Engineer: The target is lactate dehydrogenase from Acetobacteraceae: MPQPAGETILAIVPAAADLKAAIEAQGHRVIDLSIQPEGPVPGFRVLLGTAMAGASAETFARFPDARLLASMGTGLDRIDLDAARARGIAVLNTPDVLTEDTADFAIALLYGIARRVVEADAFVRSGAWAKGRLSPSTRLIGKTCGIFGLGKIGQAVARRAQGIGMSVIWSGPRPKPGVAWPYVADLATMVEQCDVLVLTCPGGAETDRIIDAAMLQRLGPKGFLINIARGTVVDEPALVAALKAGTIRGAATDVFRSEPVPDPAMLEAPNLVVAPHYATVTHETRADMIAMLADGISAFAAGRPHHDATKG

The starting design is a 66-residue minibinder: MKLKDFLKKVKKIGMYPEDVFELLEKFALNHYDEDDELTDEELKDLIVEFEEWAFAILEGGSIFEQ

The predicted pose of the binder on its target:
């Protein structure tokens, strides 16, 4: 039987060379619309876009023959899913590609601060090792890891923490049936019980500065804070004060309230490991996102099942 | 095409929501002057580089539970 004909795909935002190459390697052709005409553009069943650019109802109206939007990235907030559904347009995004790398990075930050990896590297490179010893770091086995937010990333962190010999507890606005780890409804109560607090919760008004001075006091002088959620979740002046005073033992963060120019006080705080919003930035995540889009487009072209964000 | 004319075209055709377009504008002006003449390939690369930069800052590190 002949293979299904490839799709001619309209990139409504210019496609990176590696993404275009991967899609075309599967028998499709990508047309860049970097010089977009005004008015309707018929004749394309597949649009290629990004979570950043999104797609409004007006976007879908411009492409009257579209049946699939392939969108690079996980975000759906800039895509009008109701308009897509109303027109019979499936939306293929790249969910769950970021989960494992983000969870890995939370553990990297945890070891980075608990085992003083950044300081140890600097200690050798500076020549200070010839003059003394670096003071001890902190063992994690047998310690309690408290996770605030148990979505896909939070559960991936939980599995990893358990795998390295920690006990796991978690908090969030509602219990989750079927999860393996104890739920603690009151965040403050959970924080008092944990040696390590990992933030994986959403941003927003309900979590704004929820990790404040009082919460840091509850975490205590042997505690570590790991933030891979949002900079807004933490009261940064309170964190800096807590680190300076030894109210907590240390922290590591991949996120800041004022990205990409962090408050200088954060950069000068002792016992703080920082990273530049880097949790998802791996060669493999990019390759996985590209493969997911290319494979999904090919499944669509062949009439096979594929991921469709309009169906929940 | 001059960068400034390209940016006007991108805004007019609605390639990005307004908040994202403002980021693109700032990103582009960090790399070029508004009167710089860029080739089609350079303009495409600018968009691709902008989106990769923005993913590293705005999308890639965000952990959304919906």
């Amino acid at each position: 039987m002949p293979q299904p004909a490839g799709e001619t795909i309209l990139a409504i935002v210019p496609a990176a060379a590696d993404l275009k190459a991967a899609i075309e390697a599967q028998g499709h052709r990508v047309i860049d619309l970097s010089i977009q005409p005004e008015g309707p553009v018929p004749g394309f069943r597949v649009l290629l876009g990004t979570a950043m650019a999104g797609a409004s109802a007006e976007t879908f109206a411009r492409f009257p023959d579209a049946r699939l939007l392939a969108s690079m990235g996980t975000g759906l907030d800039r895509i009008d899913l109701d308009a897509a559904r109303a027109r019979g347009i499936a939306v293929l995004n790249t969910p769950d590609v970021l989960t494992e790398d983000t969870a890995d990075f939370a553990i990297a930050l945890l070891y980075g601060i608990a085992r003083r990896v950044v300081e140890a590297d600097a200690f050798v490179r500076s020549g200070a090792w010839a003059k003394g010893r670096l003071s001890p770091s902190t063992r994690l086995i047998g310690k309690t890891c408290g996770i605030f937010g148990l979505g896909k990333i939070g559960q991936a962190v939980a599995r990893r923490a358990q795998g390295i010999g920690m006990s796991v507890i978690w908090s969030g606005p509602r219990p989750k049936p079927g999860v393996a780890w104890p739920y603690v409804a009151d965040l403050a109560t959970m924080v008092e019980q944990c040696d390590v607090l990992v933030l994986t919760c959403p941003g927003g008004a309900e979590t704004d500065r929820i990790i404040d001075a009082a919460m840091l006091q509850r975490l205590g002088p042997k505690g570590f804070l790991i933030n891979i959620a949002r900079g807004t979740v933490v009261d940064e002046p309170a964190l800096v004060a807590a680190l300076k005073a030894g109210t907590i033992r240390g922290a590591a963060t991949d996120v800041f309230r004022s990205e990409p120019v962090p408050d200088p006080a954060m950069l000068e705080a002792p016992n703080l490991v920082v990273a530049p919003h880097y949790a998802t930035v791996t060669h493999e995540t990019r390759a996985d996102m590209i493969a997911m889009l290319a494979d999904g487009i090919s499944a669509f072209a062949a009439g096979r099942p594929h991921h469709d964000a309009t169906k929940g | 095409m001059k960068l400034k004319d390209f940016l006007k075209k991108v805004k007019k055709i609605g390639m990005y929501p307004e908040d994202v377009f403002e980021l693109l504008e700032k990103f582009a002006l960090n790399h070029y002057d508004e009167d710089d003449e860029l080739t089609d390939e350079e303009l495409k690369d600018l968009i691709v580089e902008f989106e990769e930069w923005a993913f590293a800052i705005l999308e890639g590190g965000s952990i959304f539970e919906q």

How does it sit?

Analyst: All structures and binding effects here are computed, not measured. The binder's third helix lies against target Pro14 and Met52, its first meets Ile35 and Glu38, its second faces Arg78, and its tail reaches Ile153.

Engineer: What comes of mutating binder Val20 to Asp and Leu58 to Phe?

Analyst: The modelled interface improves, making this the working design. In helix 2, Asp20 trades packing on target Met52 and Arg78 for a salt bridge to Arg78, which binder Asp19 loses. In helix 3, the larger Phe58 still rests on Met52. This round cannot separate their effects.

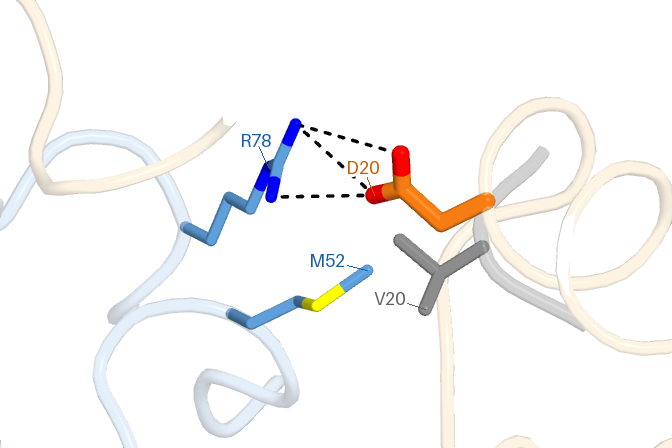
Val20 to Asp beside target Met52 and Arg78, with the old side chain gray, the new orange and target residues blue. Here and below, any dashes link polar atoms that lie close in one sampled model; some don't hold up in repeat predictions, and the text doesn't count them.

Engineer: And Gly61 to Glu, in the tail?

Analyst: The ranking holds level, so it is not kept. A backbone hydrogen bond to target Asp77 gives way to a salt bridge with Arg230 and a hydrogen bond to Gly203's backbone, perhaps an even trade.

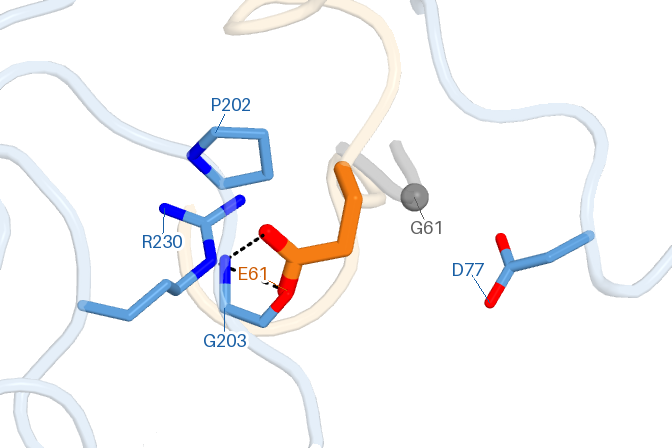
Gly61 to Glu, with target Asp77, Gly203 and Arg230.

Engineer: What about Ile47 to Leu with Val48 to Glu, in helix 3?

Analyst: That ranks far lower. Both original residues lean on target Pro14, and Val48 also touches Ala15 and Ala16. The variant cannot be placed reliably. A charge may suit this nonpolar patch poorly, though leucine's shape could also matter.

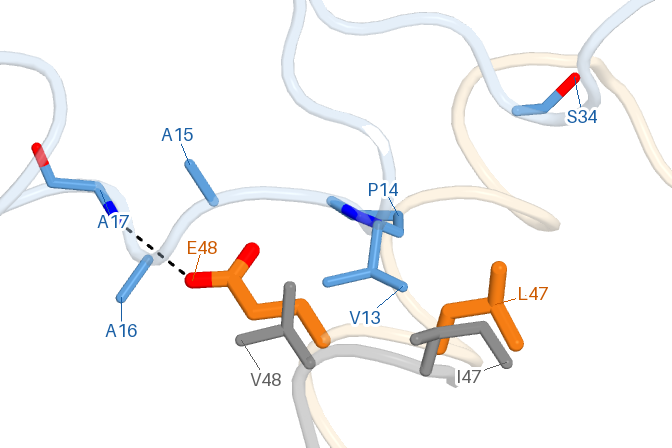
Ile47 to Leu and Val48 to Glu, with target Pro14, Ala15 and Ala16.

Engineer: How do Val10 to Ile, in helix 1, and Asp20 to Phe fare?

Analyst: They are expected to reduce affinity greatly. The working design has Val10 against target Ile35 and Asp20 paired with Arg78. Added bulk or lost charge could be responsible, but there is no dependable structure to tell.

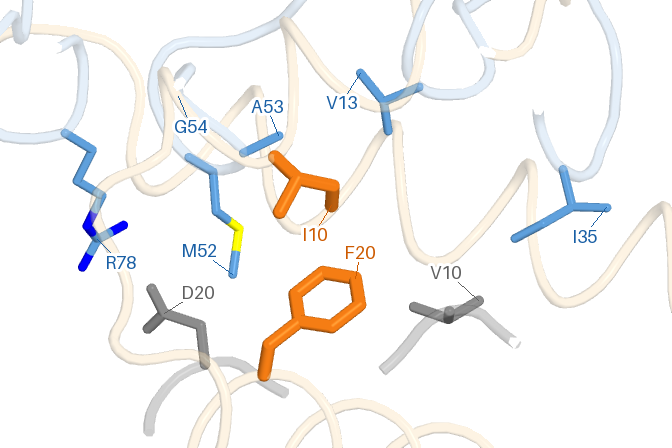
Val10 to Ile and Asp20 to Phe, overlaid on the earlier pose, with target Ile35, Met52 and Arg78.

Engineer: Ile57 to His in helix 3, with Ile63 to Thr in the tail?

Analyst: Predicted affinity is about the same, and neither is kept. Residue 57 moves from target Glu259 and Pro260 to Met52, while Thr63 only grazes Thr74, Leu98 and Ile153, where isoleucine packed. The new contacts may offset the losses.

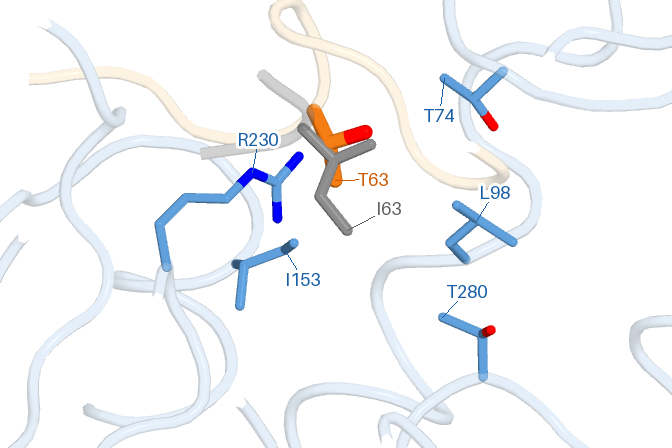
Ile63 to Thr, with target Thr74, Leu98 and Ile153.

Engineer: What does Glu52 to Gln do in helix 3?

Analyst: It makes little difference, so Glu52 stays. The neutral amide gives up a salt bridge to target Arg286, suggesting that this pairing contributes little.

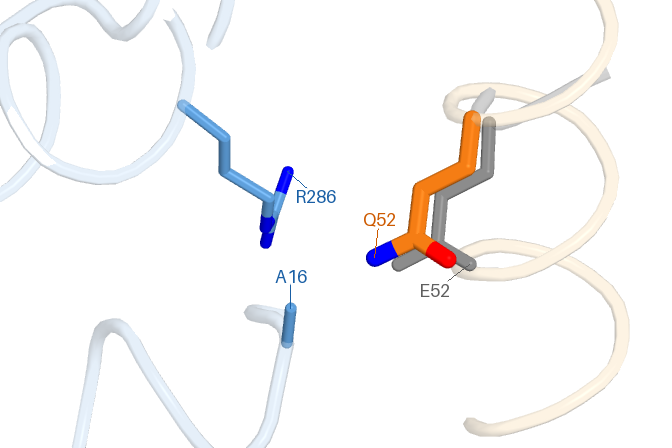
Glu52 to Gln, with target Ala16 and Arg286.

Engineer: And the tail mutations Phe64 to Met and Gln66 to Glu?

Analyst: They rank alongside the working design, which stands. Met64 keeps part of the ring's packing but loses target Thr102, Pro202 and Arg230. Glu66 gains a salt bridge to target Arg174 yet sits near the like-charged Glu206, so the effects may cancel.

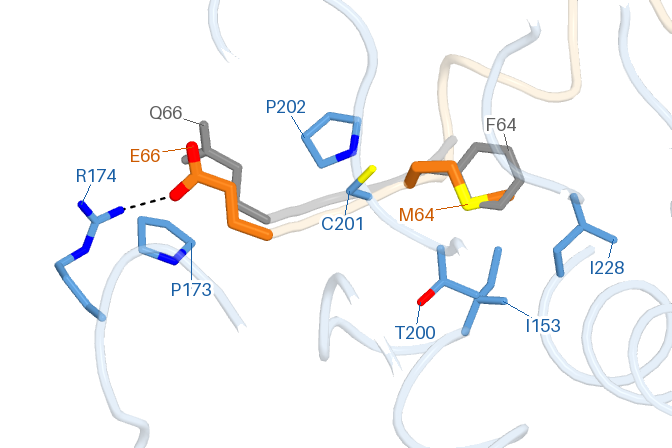
Phe64 to Met and Gln66 to Glu, with target Ile153, Arg174 and Pro202.

Engineer: What about Tyr16 to Asp in the first loop, with Glu51 to Gln in helix 3?

Analyst: The modelled interface deteriorates sharply. Tyr16 covered target Met52 and Ala53, whereas Asp16 merely brushes Arg78. Gln51 retains the hydrogen bond to target Thr50, but helix 1 loses packing on Ser34 and Ile35. Removing the ring is a plausible cause, though neither mutation is isolated.

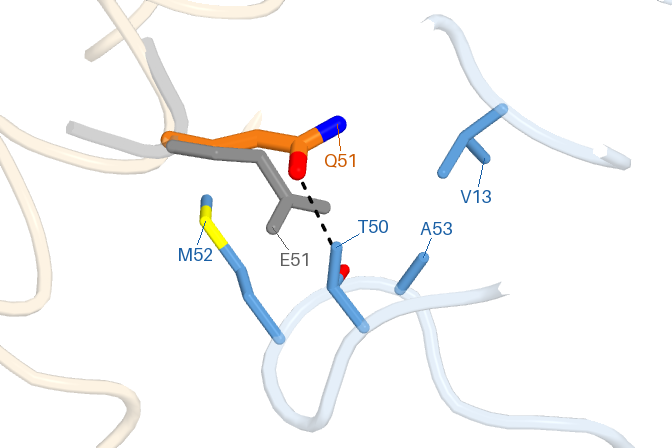
Glu51 to Gln, with target Thr50 and Met52.

Engineer: Phe6 to His, in helix 1?

Analyst: It ranks lower. Phenylalanine lay against target Ser34 and Ile35, while the smaller, more polar histidine finds no lasting contact. Binder Asp40 also loses its hydrogen bond to Ser34, so the larger ring probably steadies this edge.

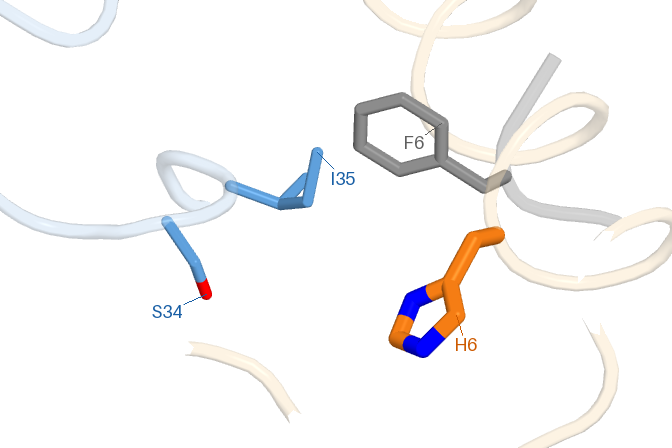
Phe6 to His, with target Ser34 and Ile35.

Engineer: And Lys12 to Arg, in the same helix?

Analyst: No real change is predicted, and Lys12 remains. Either positive side chain forms a salt bridge with target Glu38.

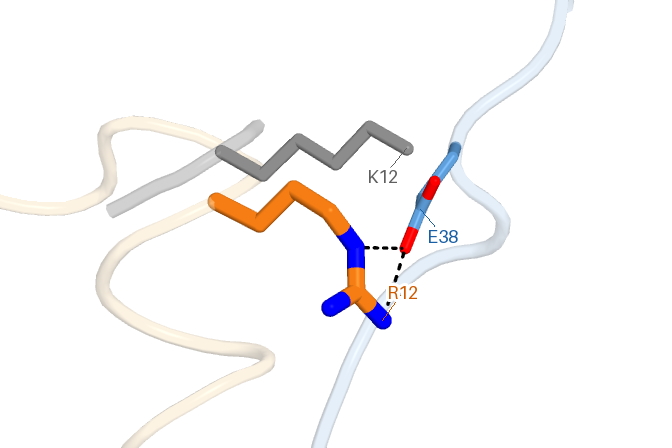
Lys12 to Arg, with target Glu38.

Engineer: How does Phe64 to Tyr compare?

Analyst: It comes out about even and is set aside. Tyrosine keeps most of the packing and hydrogen bonds to target Ile228's backbone, which may compensate for losing Thr102 and Arg230.

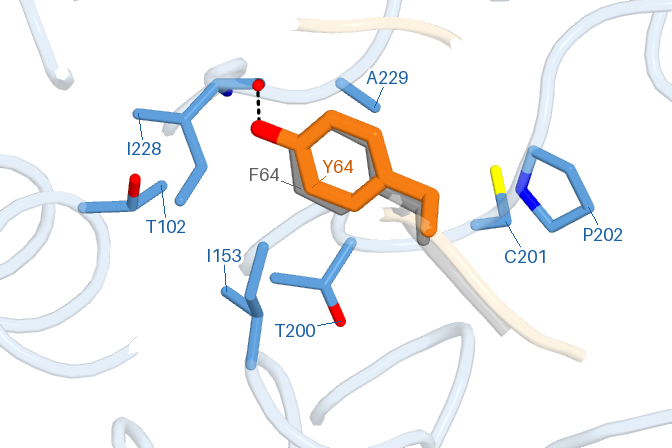
Phe64 to Tyr, with target Thr102, Ile153 and Ile228.

Engineer: What about Phe6 to Tyr together with Gly61 to Glu?

Analyst: The pair is expected to enhance affinity, and both join the working design. Tyr6 preserves the packing on target Ser34 and Ile35 and adds a hydrogen bond to Ser34's backbone. Glu61 again engages target Gly203 and Arg230. Since Glu61 alone was neutral, the gain likely comes from Tyr6 or the combination.

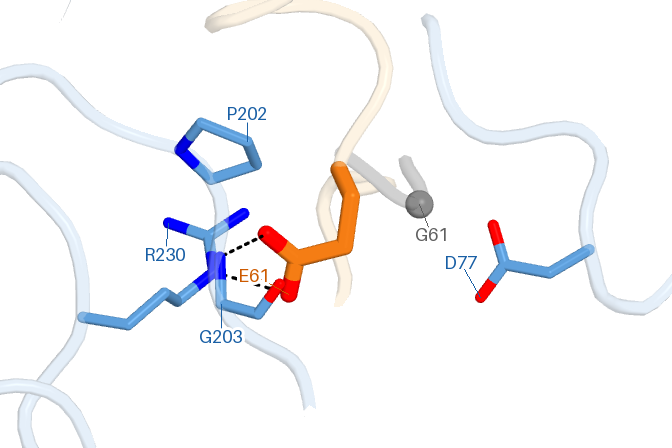
Gly61 to Glu, with target Asp77, Gly203 and Arg230.

Engineer: And Asp20 to Val, the starting residue?

Analyst: This ranks higher and is carried forward. Valine gives up the salt bridge but nestles against target Met52 and Arg78, while binder Asp19 resumes pairing with Arg78. Having both packing and a charge pair seems preferable. It also suggests that Phe58 drove the first round's gain, although the background has since changed.

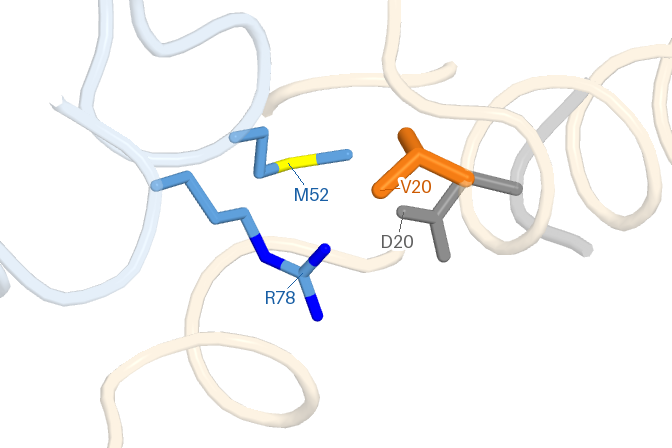
Asp20 to Val, with target Met52 and Arg78.

Engineer: What follows from Asp19 to Glu with Val20 to Phe?

Analyst: The modelled interface deteriorates. Phe20 still touches target Met52 and Arg78, but Glu19 fails to hold the salt bridge, and binder Tyr16 leaves target Val13. The longer acid, the bulkier ring or both may disturb the fit.

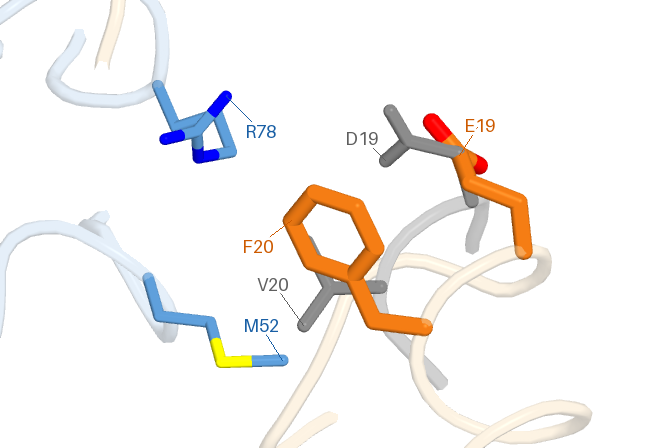
Asp19 to Glu and Val20 to Phe, with target Met52 and Arg78.

Engineer: Which design is best overall?

Analyst: The one carrying Phe6 to Tyr, Leu58 to Phe and Gly61 to Glu ranks far above the start, with a confidently predicted interface: MKLKDYLKKVKKIGMYPEDVFELLEKFALNHYDEDDELTDEELKDLIVEFEEWAFAIFEGESIFEQ

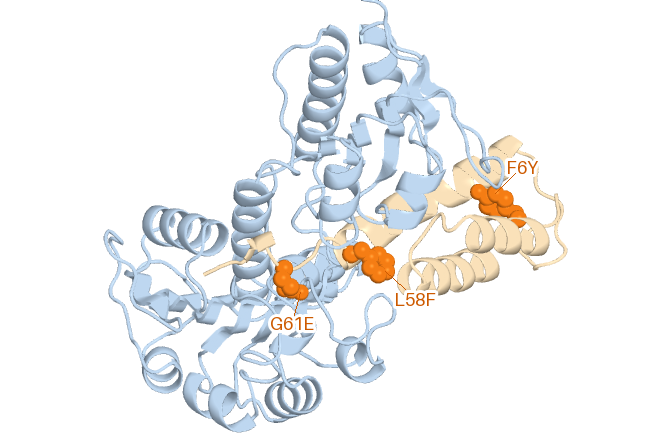
The final complex, with the target pale blue, the binder pale orange and side chains that differ from the start as orange spheres.

Engineer: What does this target want from a binder?

Analyst: The predictions favor nonpolar cover around target Met52, supplied by binder Tyr16, Val20 and Phe58, with Asp19 pairing with target Arg78. They favor an aromatic ring at binder position 6, best as tyrosine alongside Glu61, and retaining hydrophobic Ile47 and Val48 against target Pro14. Binder position 64 packs broadly and tolerates tyrosine, while positions 12 and 52 accept conservative swaps.

They argue against histidine at 6 and prefer valine to aspartate at 20. Acids at 16 or 48, glutamate at 19 and phenylalanine at 20 also look best avoided, though each appears only in paired mutations.